The target was large ribosomal subunit protein bL17, from Bacteria candidate phyla.

Target sequence: MRHHNTNKKLSRIKKVRVGLMRSLLVALIERESITTTLTRARVLRPSIEKLVTKARTNDLATRRVILARFGNNNDIVKILFNTIAPRYISRNGGYTRIVKLPQRSSDRAPMAIIKFV

Starting minibinder sequence: NEFEEMREALEEEAERKLLALLEAYEAARERIRAAGSPDEQRLLAQAENEFDEKVFAVMVKTWDALMDVDIEEARAEENQ

A model of the two together, with the target as the first chain:
């Protein structure tokens, strides 16, 4: 059974983390390379690769759902469907790579670049 | 409908995982402060970073699974 204060904390955590996740995916689609923590890069990799695979099917149902999930950001969807996904039409996975970087000095978090290949 | 039930189940599972992570994080903070180590601030920052990254993992996996359900539903509607 959850305490009242716990429910407010969970709601805030969910809101902030959905925003972060979406922002990182948008940045990766737009710039094709981002720097983040190694843990976040490892979590993002299957997500972005599934998204590319979905975009390769290029069907209307899939496009509509993805558009809604990105807050109707047409620019992102156009890049994903028209630029990124076609590049990998003959490949089954392996669209990205992770390059490890030195620790971030402030908290010694392991850092990484995740990028399209 | 069954797609709504799938979404509800995924959101409930995510909430259970997030609650467990929050409780573990609060307990870890309590232990670190009670220990009174000279490294207290570093240990608190480390615990917060670990919490944040575990929460991130839960949220990403849930978002992906919900998208799969949405696509499945949209495709089913096209076949009717």
């Amino acid at each position: 059974m959850r305490h009242h204060n716990t429910n407010k904390k969970l709601s805030r955590i969910k809101k902030v983390r959905v925003g972060l996740m979406r922002s990182l995916l948008v940045a990766l689609i737009e710039r094709e390379s981002i720097t983040t923590t190694l843990t976040r890069a490892r979590v993002l990799r299957p997500s972005i690769e599934k998204l590319v695979t979905k975009a390769r099917t290029n069907d209307l149902a899939t496009r509509r759902v993805i558009l809604a999930r990105f807050g109707n950001n047409n620019d992102i969807v156009k890049i994903l469907f028209n630029t990124i996904a076609p590049r990998y039409i003959s490949r089954n996975g392996g669209y990205t790579r992770i390059v490890k970087l030195p620790q971030r000095s402030s908290d010694r978090a392991p850092m990484a670049i995740i990028k399209f290949v | 409908n069954e797609f709504e039930e799938m979404r509800e189940a995924l959101e409930e599972e995510a909430e259970r995982k997030l609650l467990a992570l929050l409780e573990a994080y609060e307990a870890a903070r309590e232990r670190i402060r009670a220990a009174g180590s000279p490294d207290e601030q570093r240990l608190l920052a480390q615990a917060e970073n670990e919490f944040d990254e575990k929460v991130f993992a839960v949220m990403v996996k849930t978002w992906d699974a919900l998208m799969d359900v949405d696509i499945e539903e949209a495709r089913a509607e096209e076949n009717q």

All structures and effects of sequence changes were inferred from computational predictions, not measured.

## Step 1: p.Leu22Tyr and p.Ala57Ser

Leu22, in the binder's first helix, rested against target Lys9, and Ala57, in its second helix, against target Val43. The variant with p.Leu22Tyr and p.Ala57Ser was predicted to bind on par with the starting design, and neither change was kept.

Tyr22 hydrogen-bonded to target Lys9 and touched Leu10, while Ser57 stayed against target Val43. Binder Glu15 gained a salt bridge to target Lys14, but binder Glu26 lost its bridge to Lys9, so gains and losses may have cancelled.

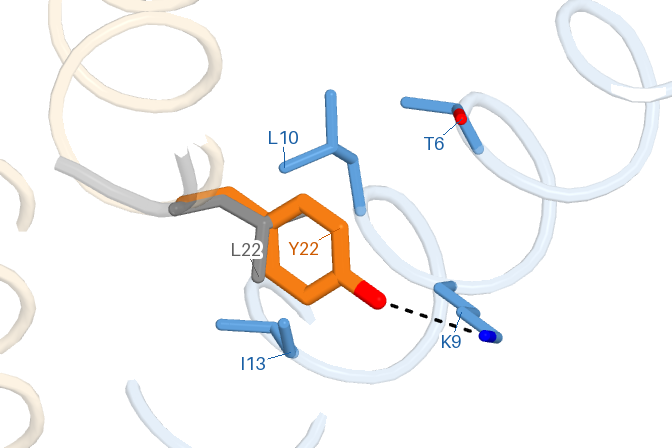
The p.Leu22Tyr change with target Thr6, Lys9, Leu10 and Ile13, showing the old side chain in gray, the new one in orange and target residues in blue. These views use one predicted model apiece and draw its polar contacts as dashes; a bond that most other predictions lack is treated as absent in the text.

## Step 2: p.Glu15Arg and p.Leu19Ala

In the binder's first helix, Glu15 formed a salt bridge with target Arg2, and Leu19 lay against target Leu10. In the prediction, the binder with p.Glu15Arg and p.Leu19Ala roughly matched the starting design, which was retained.

Arg15 sat near the like charge of target Lys14, and Ala19 only grazed target Leu10. Binder Leu22 now reached Leu10, perhaps making up for the shortened side chain.

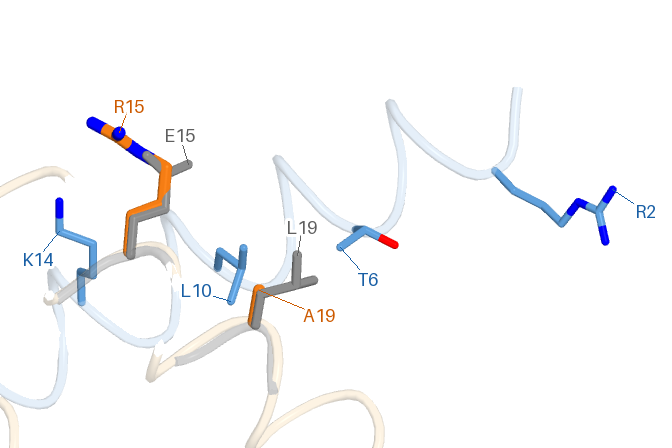
The p.Glu15Arg and p.Leu19Ala changes with target Arg2, Thr6, Leu10 and Lys14.

## Step 3: p.Glu15Ser

Consider p.Glu15Ser, which replaced the binder's acidic partner for target Arg2 with a small, neutral residue. It made no appreciable difference to predicted binding and was not kept.

Ser15 hydrogen-bonded to target Lys14 instead. Together with the previous step, this suggested that the bridge to Arg2 was dispensable.

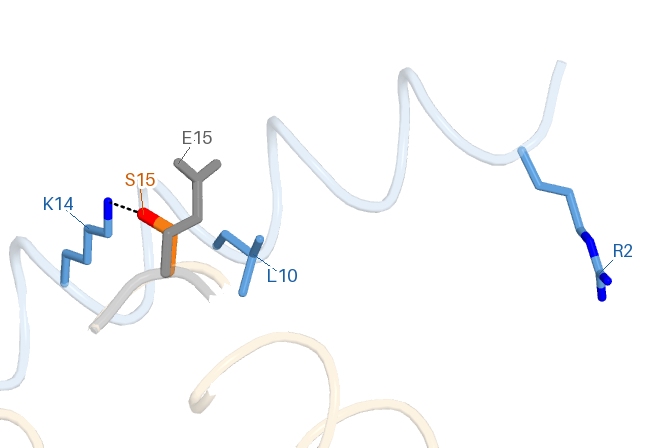
The p.Glu15Ser change beside target Arg2, Leu10 and Lys14.

## Step 4: p.Phe56Glu

Phe56, in the binder's second helix, nestled among target Leu20, Met21, Leu24, Arg40, Val43 and Leu44. With p.Phe56Glu, the binder was expected to bind less avidly than the starting design, so Phe56 stayed.

Glu56 formed salt bridges with target Arg17 and Arg40 and still touched Met21, but left the leucines and Val43. Binder Glu53 also lost its hydrogen bonds to target Thr37 and Thr39. The new charge pairs apparently could not replace an aromatic ring in this largely hydrophobic pocket.

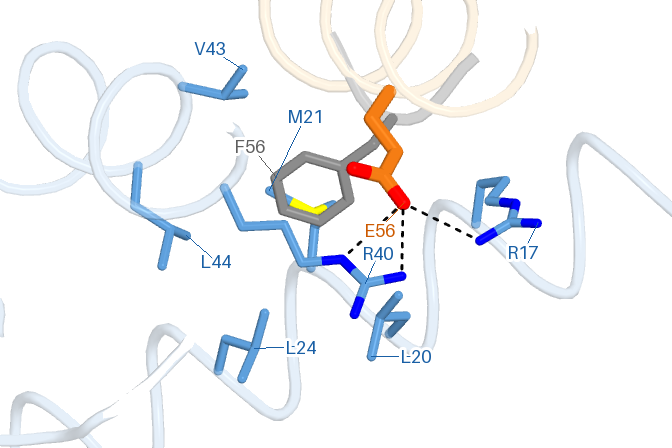
The p.Phe56Glu change among target Arg17, Leu20, Met21, Leu24, Arg40, Val43 and Leu44.

## Step 5: p.Glu15Asp and p.Trp63Glu

Binder Glu15 paired with target Arg2, while Trp63, in the binder's second helix, lay against target Met21, Leu25, Arg69 and Phe70. Carrying p.Glu15Asp and p.Trp63Glu, the design was predicted to be a stronger binder than the starting one. Both changes were carried forward.

Asp15 touched target Leu10 and formed a salt bridge with Lys14. Glu63 contacted target Val18 and Met21 and bridged to Arg22 and Arg69, and both it and binder Leu66 made backbone hydrogen bonds with Arg69. Acidic side chains plausibly suited these basic surroundings, but neither change was tried alone, so neither could take the credit.

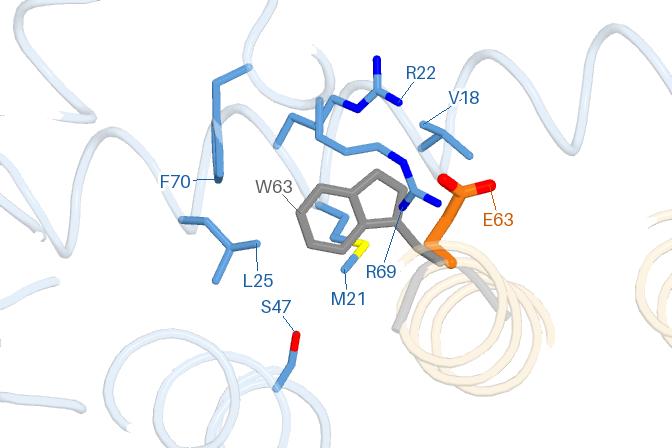
The p.Trp63Glu change with target Val18, Met21, Arg22, Leu25, Arg69 and Phe70.

## Step 6: p.Glu26Gln and p.Glu63Gln

Binder Glu26, in the first helix, formed a salt bridge with target Lys9, as binder Glu63 did with target Arg22 and Arg69. The variant with p.Glu26Gln and p.Glu63Gln showed computed binding on par with the best design so far, and both glutamates stayed.

Gln26 scarcely reached Lys9. Gln63 lost the salt bridges but kept its contacts with target Val18 and Met21 and the backbone hydrogen bond with Arg69. Charge at binder position 63 was therefore unlikely to explain the previous gain by itself.

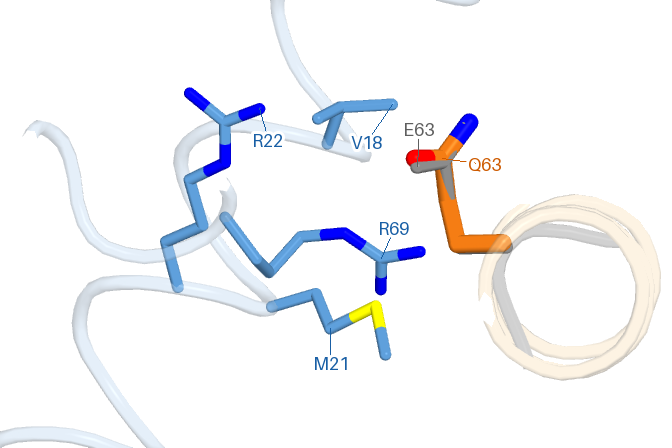
The p.Glu63Gln change near target Val18, Met21, Arg22 and Arg69.

## Step 7: p.Val55Thr

Val55, in the binder's second helix, sat against target Ile13 and Arg17. The binder with p.Val55Thr was predicted to outbind the best design so far, and the change was carried forward.

Thr55 preserved that packing and added a hydrogen bond to Arg17, although binder Leu19 lost contact with target Leu10. Threonine has nearly the shape of valine, with a hydroxyl replacing a methyl group, so it probably gained a polar partner without sacrificing fit.

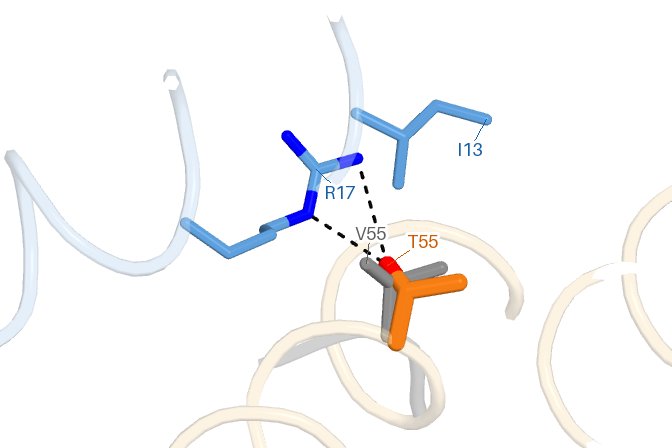
The p.Val55Thr change beside target Ile13 and Arg17.

## Step 8: p.Met59Ile and p.Arg75Leu

Take p.Met59Ile and p.Arg75Leu, both in the binder's second helix. Met59 had leaned on target Lys14 and Arg17, while Arg75 had a salt bridge to target Asp59 and a hydrogen bond to Thr62. The pair left predicted binding about the same and was dropped.

Ile59 kept methionine's contacts and added target Val18. Leu75 traded the polar links for contact with target Ala61, which binder Ala74 and Glu78 no longer touched. Either this end of the helix contributed little, or the changes offset each other.

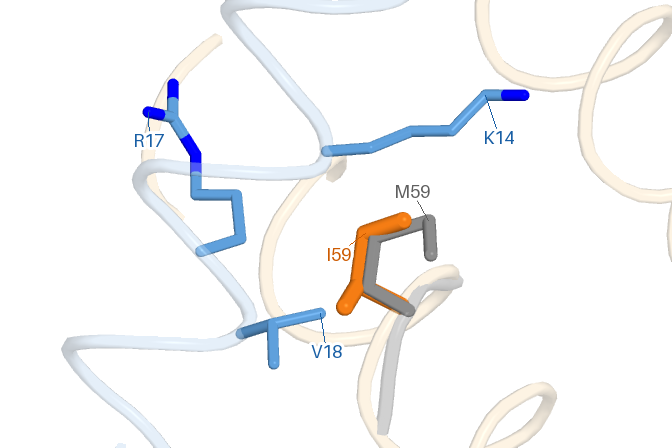
The p.Met59Ile change with target Lys14, Arg17 and Val18.

## Step 9: p.Glu53Tyr and p.Asp64Ser

Along the binder's second helix, Glu53 hydrogen-bonded to target Thr39, and Asp64 to target Ser47. With p.Glu53Tyr and p.Asp64Ser, the binder was expected to bind much as before, and neither change was adopted.

Tyr53 lay against target Thr39 and Val43, while Ser64 only brushed target Lys50 and Lys54. The original hydrogen bonds disappeared, as did the backbone bonds with target Arg69. Such bonds may have been worth little here, since water competes for polar groups.

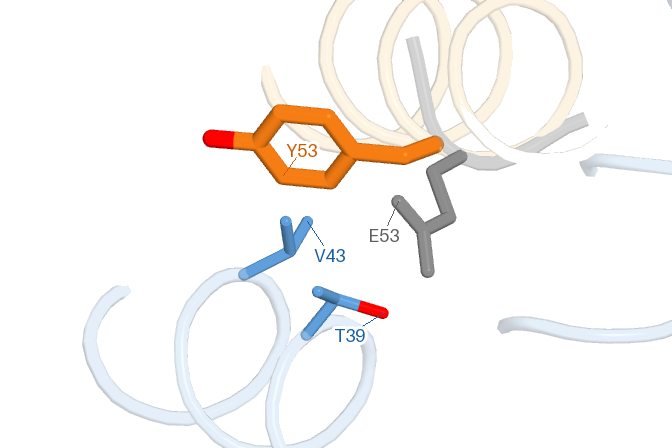
The p.Glu53Tyr change next to target Thr39 and Val43.

## Step 10: p.Phe56Ile

Binder Phe56 now contacted target Leu20, Met21, Arg40, Val43 and Leu44. Carrying p.Phe56Ile, the design was modelled as a weaker binder than the best design so far and was set aside.

Ile56 touched target Arg17, Leu20 and Arg40 but no longer rested on Met21, Val43 or Leu44. As glutamate had also fallen short, the pocket seemed to need the size and shape of the ring, beyond hydrophobicity alone.

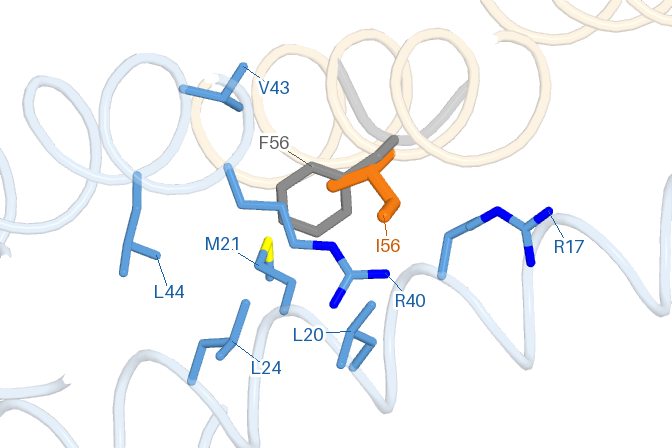
The p.Phe56Ile change among target Arg17, Leu20, Met21, Leu24, Arg40, Val43 and Leu44.

## Step 11: p.Asp52Leu and p.Asp70Glu

In the binder's second helix, Asp52 formed a salt bridge with target Arg17, while Asp70 bridged to target Arg69 and touched Val65. The variant with p.Asp52Leu and p.Asp70Glu was predicted to bind about as well as the best design so far and was not kept.

Glu70 reproduced aspartate's contacts, and Leu52 still lay against Arg17. Packing along the arginine's hydrocarbon stem may have substituted for the lost charge pair.

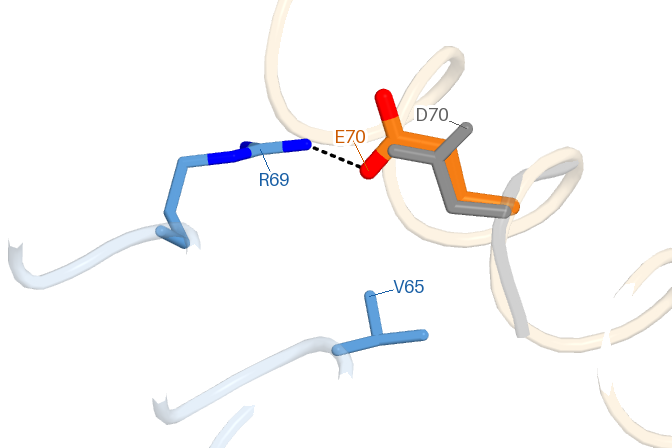
The p.Asp70Glu change with target Val65 and Arg69.

## Step 12: p.Leu66Ala

Leu66, in the binder's second helix, made a backbone hydrogen bond with target Arg69. The binder with p.Leu66Ala matched the best design so far in predicted binding, and leucine stayed.

Ala66 made the same bond, presumably because a main-chain interaction did not require the larger side chain.

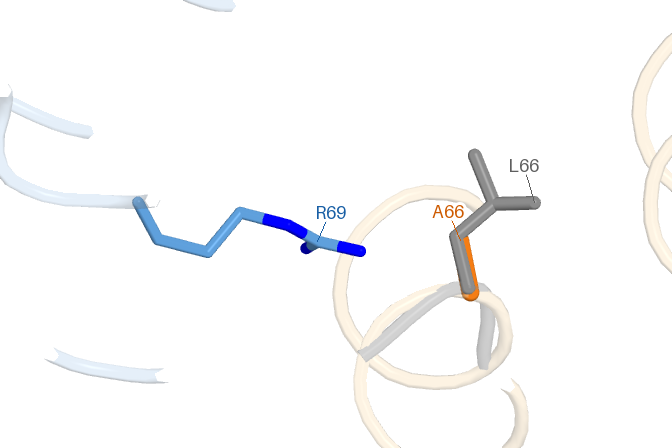
The p.Leu66Ala change beside target Arg69.

## Step 13: p.Glu53His

Now consider p.Glu53His, at the binder glutamate that touched and hydrogen-bonded to target Thr39. It left computed binding essentially unchanged and was not adopted.

His53 kept the contact without the hydrogen bond. This lone change supported the inference that the bond added little.

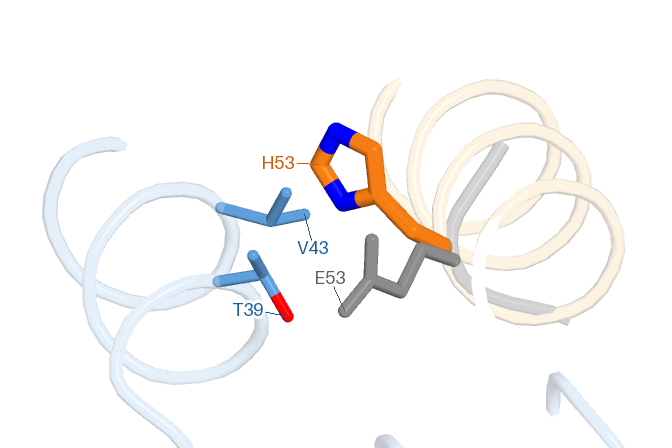
The p.Glu53His change near target Thr39 and Val43.

## Step 14: p.Leu18Gln

Leu18, in the binder's first helix, pressed against target Ile13 and Lys14. With p.Leu18Gln, the binder was predicted to hold the target less avidly than the best design so far, so leucine was retained.

Gln18 made only glancing contact with target Leu10 and Ile13. The polar amide probably gave up useful nonpolar packing without finding a hydrogen-bond partner on the target.

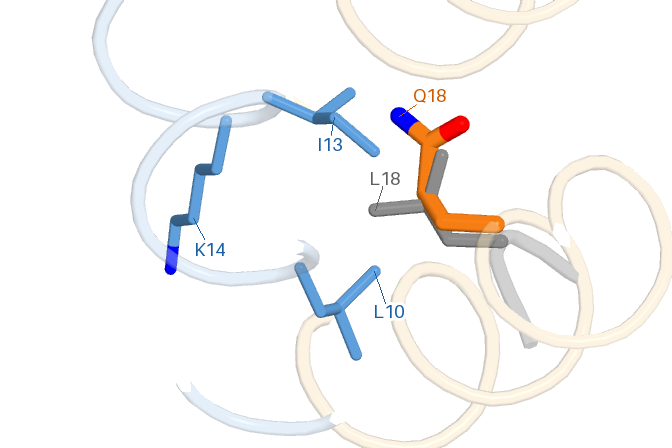
The p.Leu18Gln change with target Leu10, Ile13 and Lys14.

## Step 15: p.Met67Gly

Met67, in the binder's second helix, lay among target Leu51, Lys54, Ile66 and Arg69. Carrying p.Met67Gly, the binder was predicted to be little different from the best design so far, and the change was dropped.

Gly67 merely skimmed target Val65 and Arg69, and binder Leu66 lost its backbone bond with Arg69. The contacts did not explain why losing so much packing was tolerated.

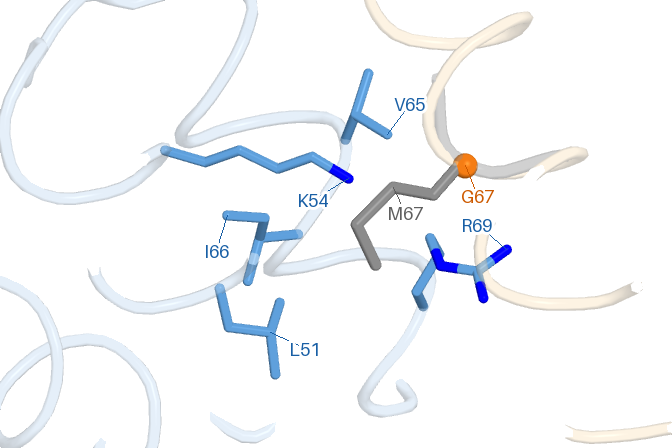
The p.Met67Gly change among target Leu51, Lys54, Val65, Ile66 and Arg69.

## Step 16: p.Glu53Leu and p.Asp70Phe

Binder Glu53 hydrogen-bonded to target Thr39, while binder Asp70 touched target Val65 and paired with Arg69. The variant with p.Glu53Leu and p.Asp70Phe was expected to bind on par with the best design so far and was not kept.

Leu53 still touched Thr39, and the binder's new Phe70 still touched Val65, but the hydrogen bond and salt bridge were gone. Neither position appeared to require an acid.

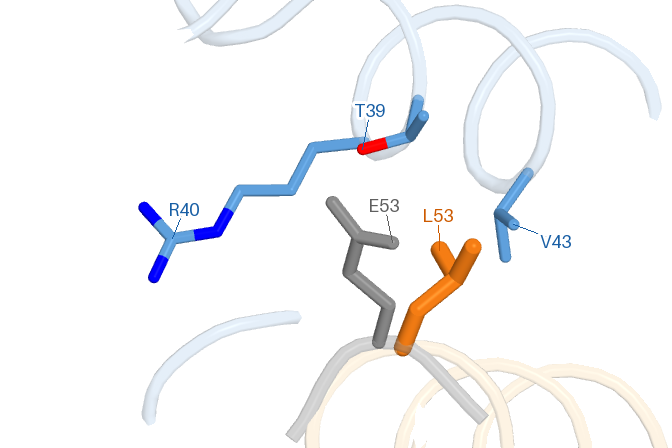
The p.Glu53Leu change with target Thr39, Arg40 and Val43.

## The resulting design

The best design overall carried p.Glu15Asp, p.Val55Thr and p.Trp63Glu. Its predicted binding was far better than that of the starting design, and its interface was modelled with confidence.

Final sequence: NEFEEMREALEEEADRKLLALLEAYEAARERIRAAGSPDEQRLLAQAENEFDEKTFAVMVKTEDALMDVDIEEARAEENQ

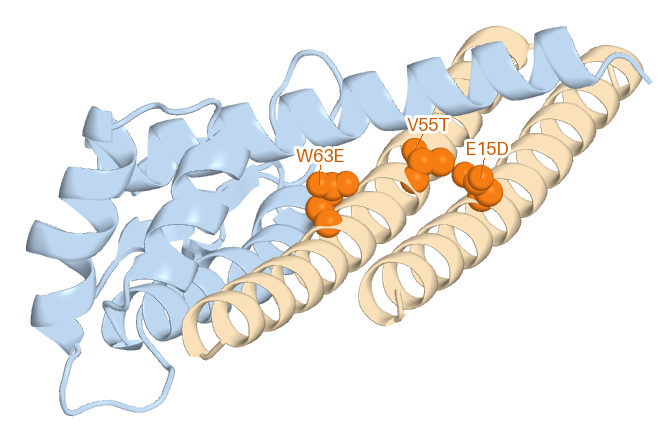
The final complex, with the target in pale blue, the binder in pale orange and the side chains that differ from the start as orange spheres.

Against this target, the predictions favored phenylalanine at binder position 56, filling the pocket formed by target Leu20, Met21, Arg40, Val43 and Leu44, and nonpolar leucine at binder position 18, against target Ile13 and Lys14. At binder position 55 they favored threonine, which combined packing with a hydrogen bond to target Arg17. Binder Asp15 and Glu63 were favored as a pair, facing target Lys14 and Arg69 respectively, although the charge at position 63 seemed dispensable.

Binder positions 52, 53, 66, 67 and 70 accepted quite different side chains, and many individual salt bridges could be lost at little predicted cost. What the predictions argued against was putting a charged or smaller branched residue at position 56, or a polar one such as glutamine at position 18.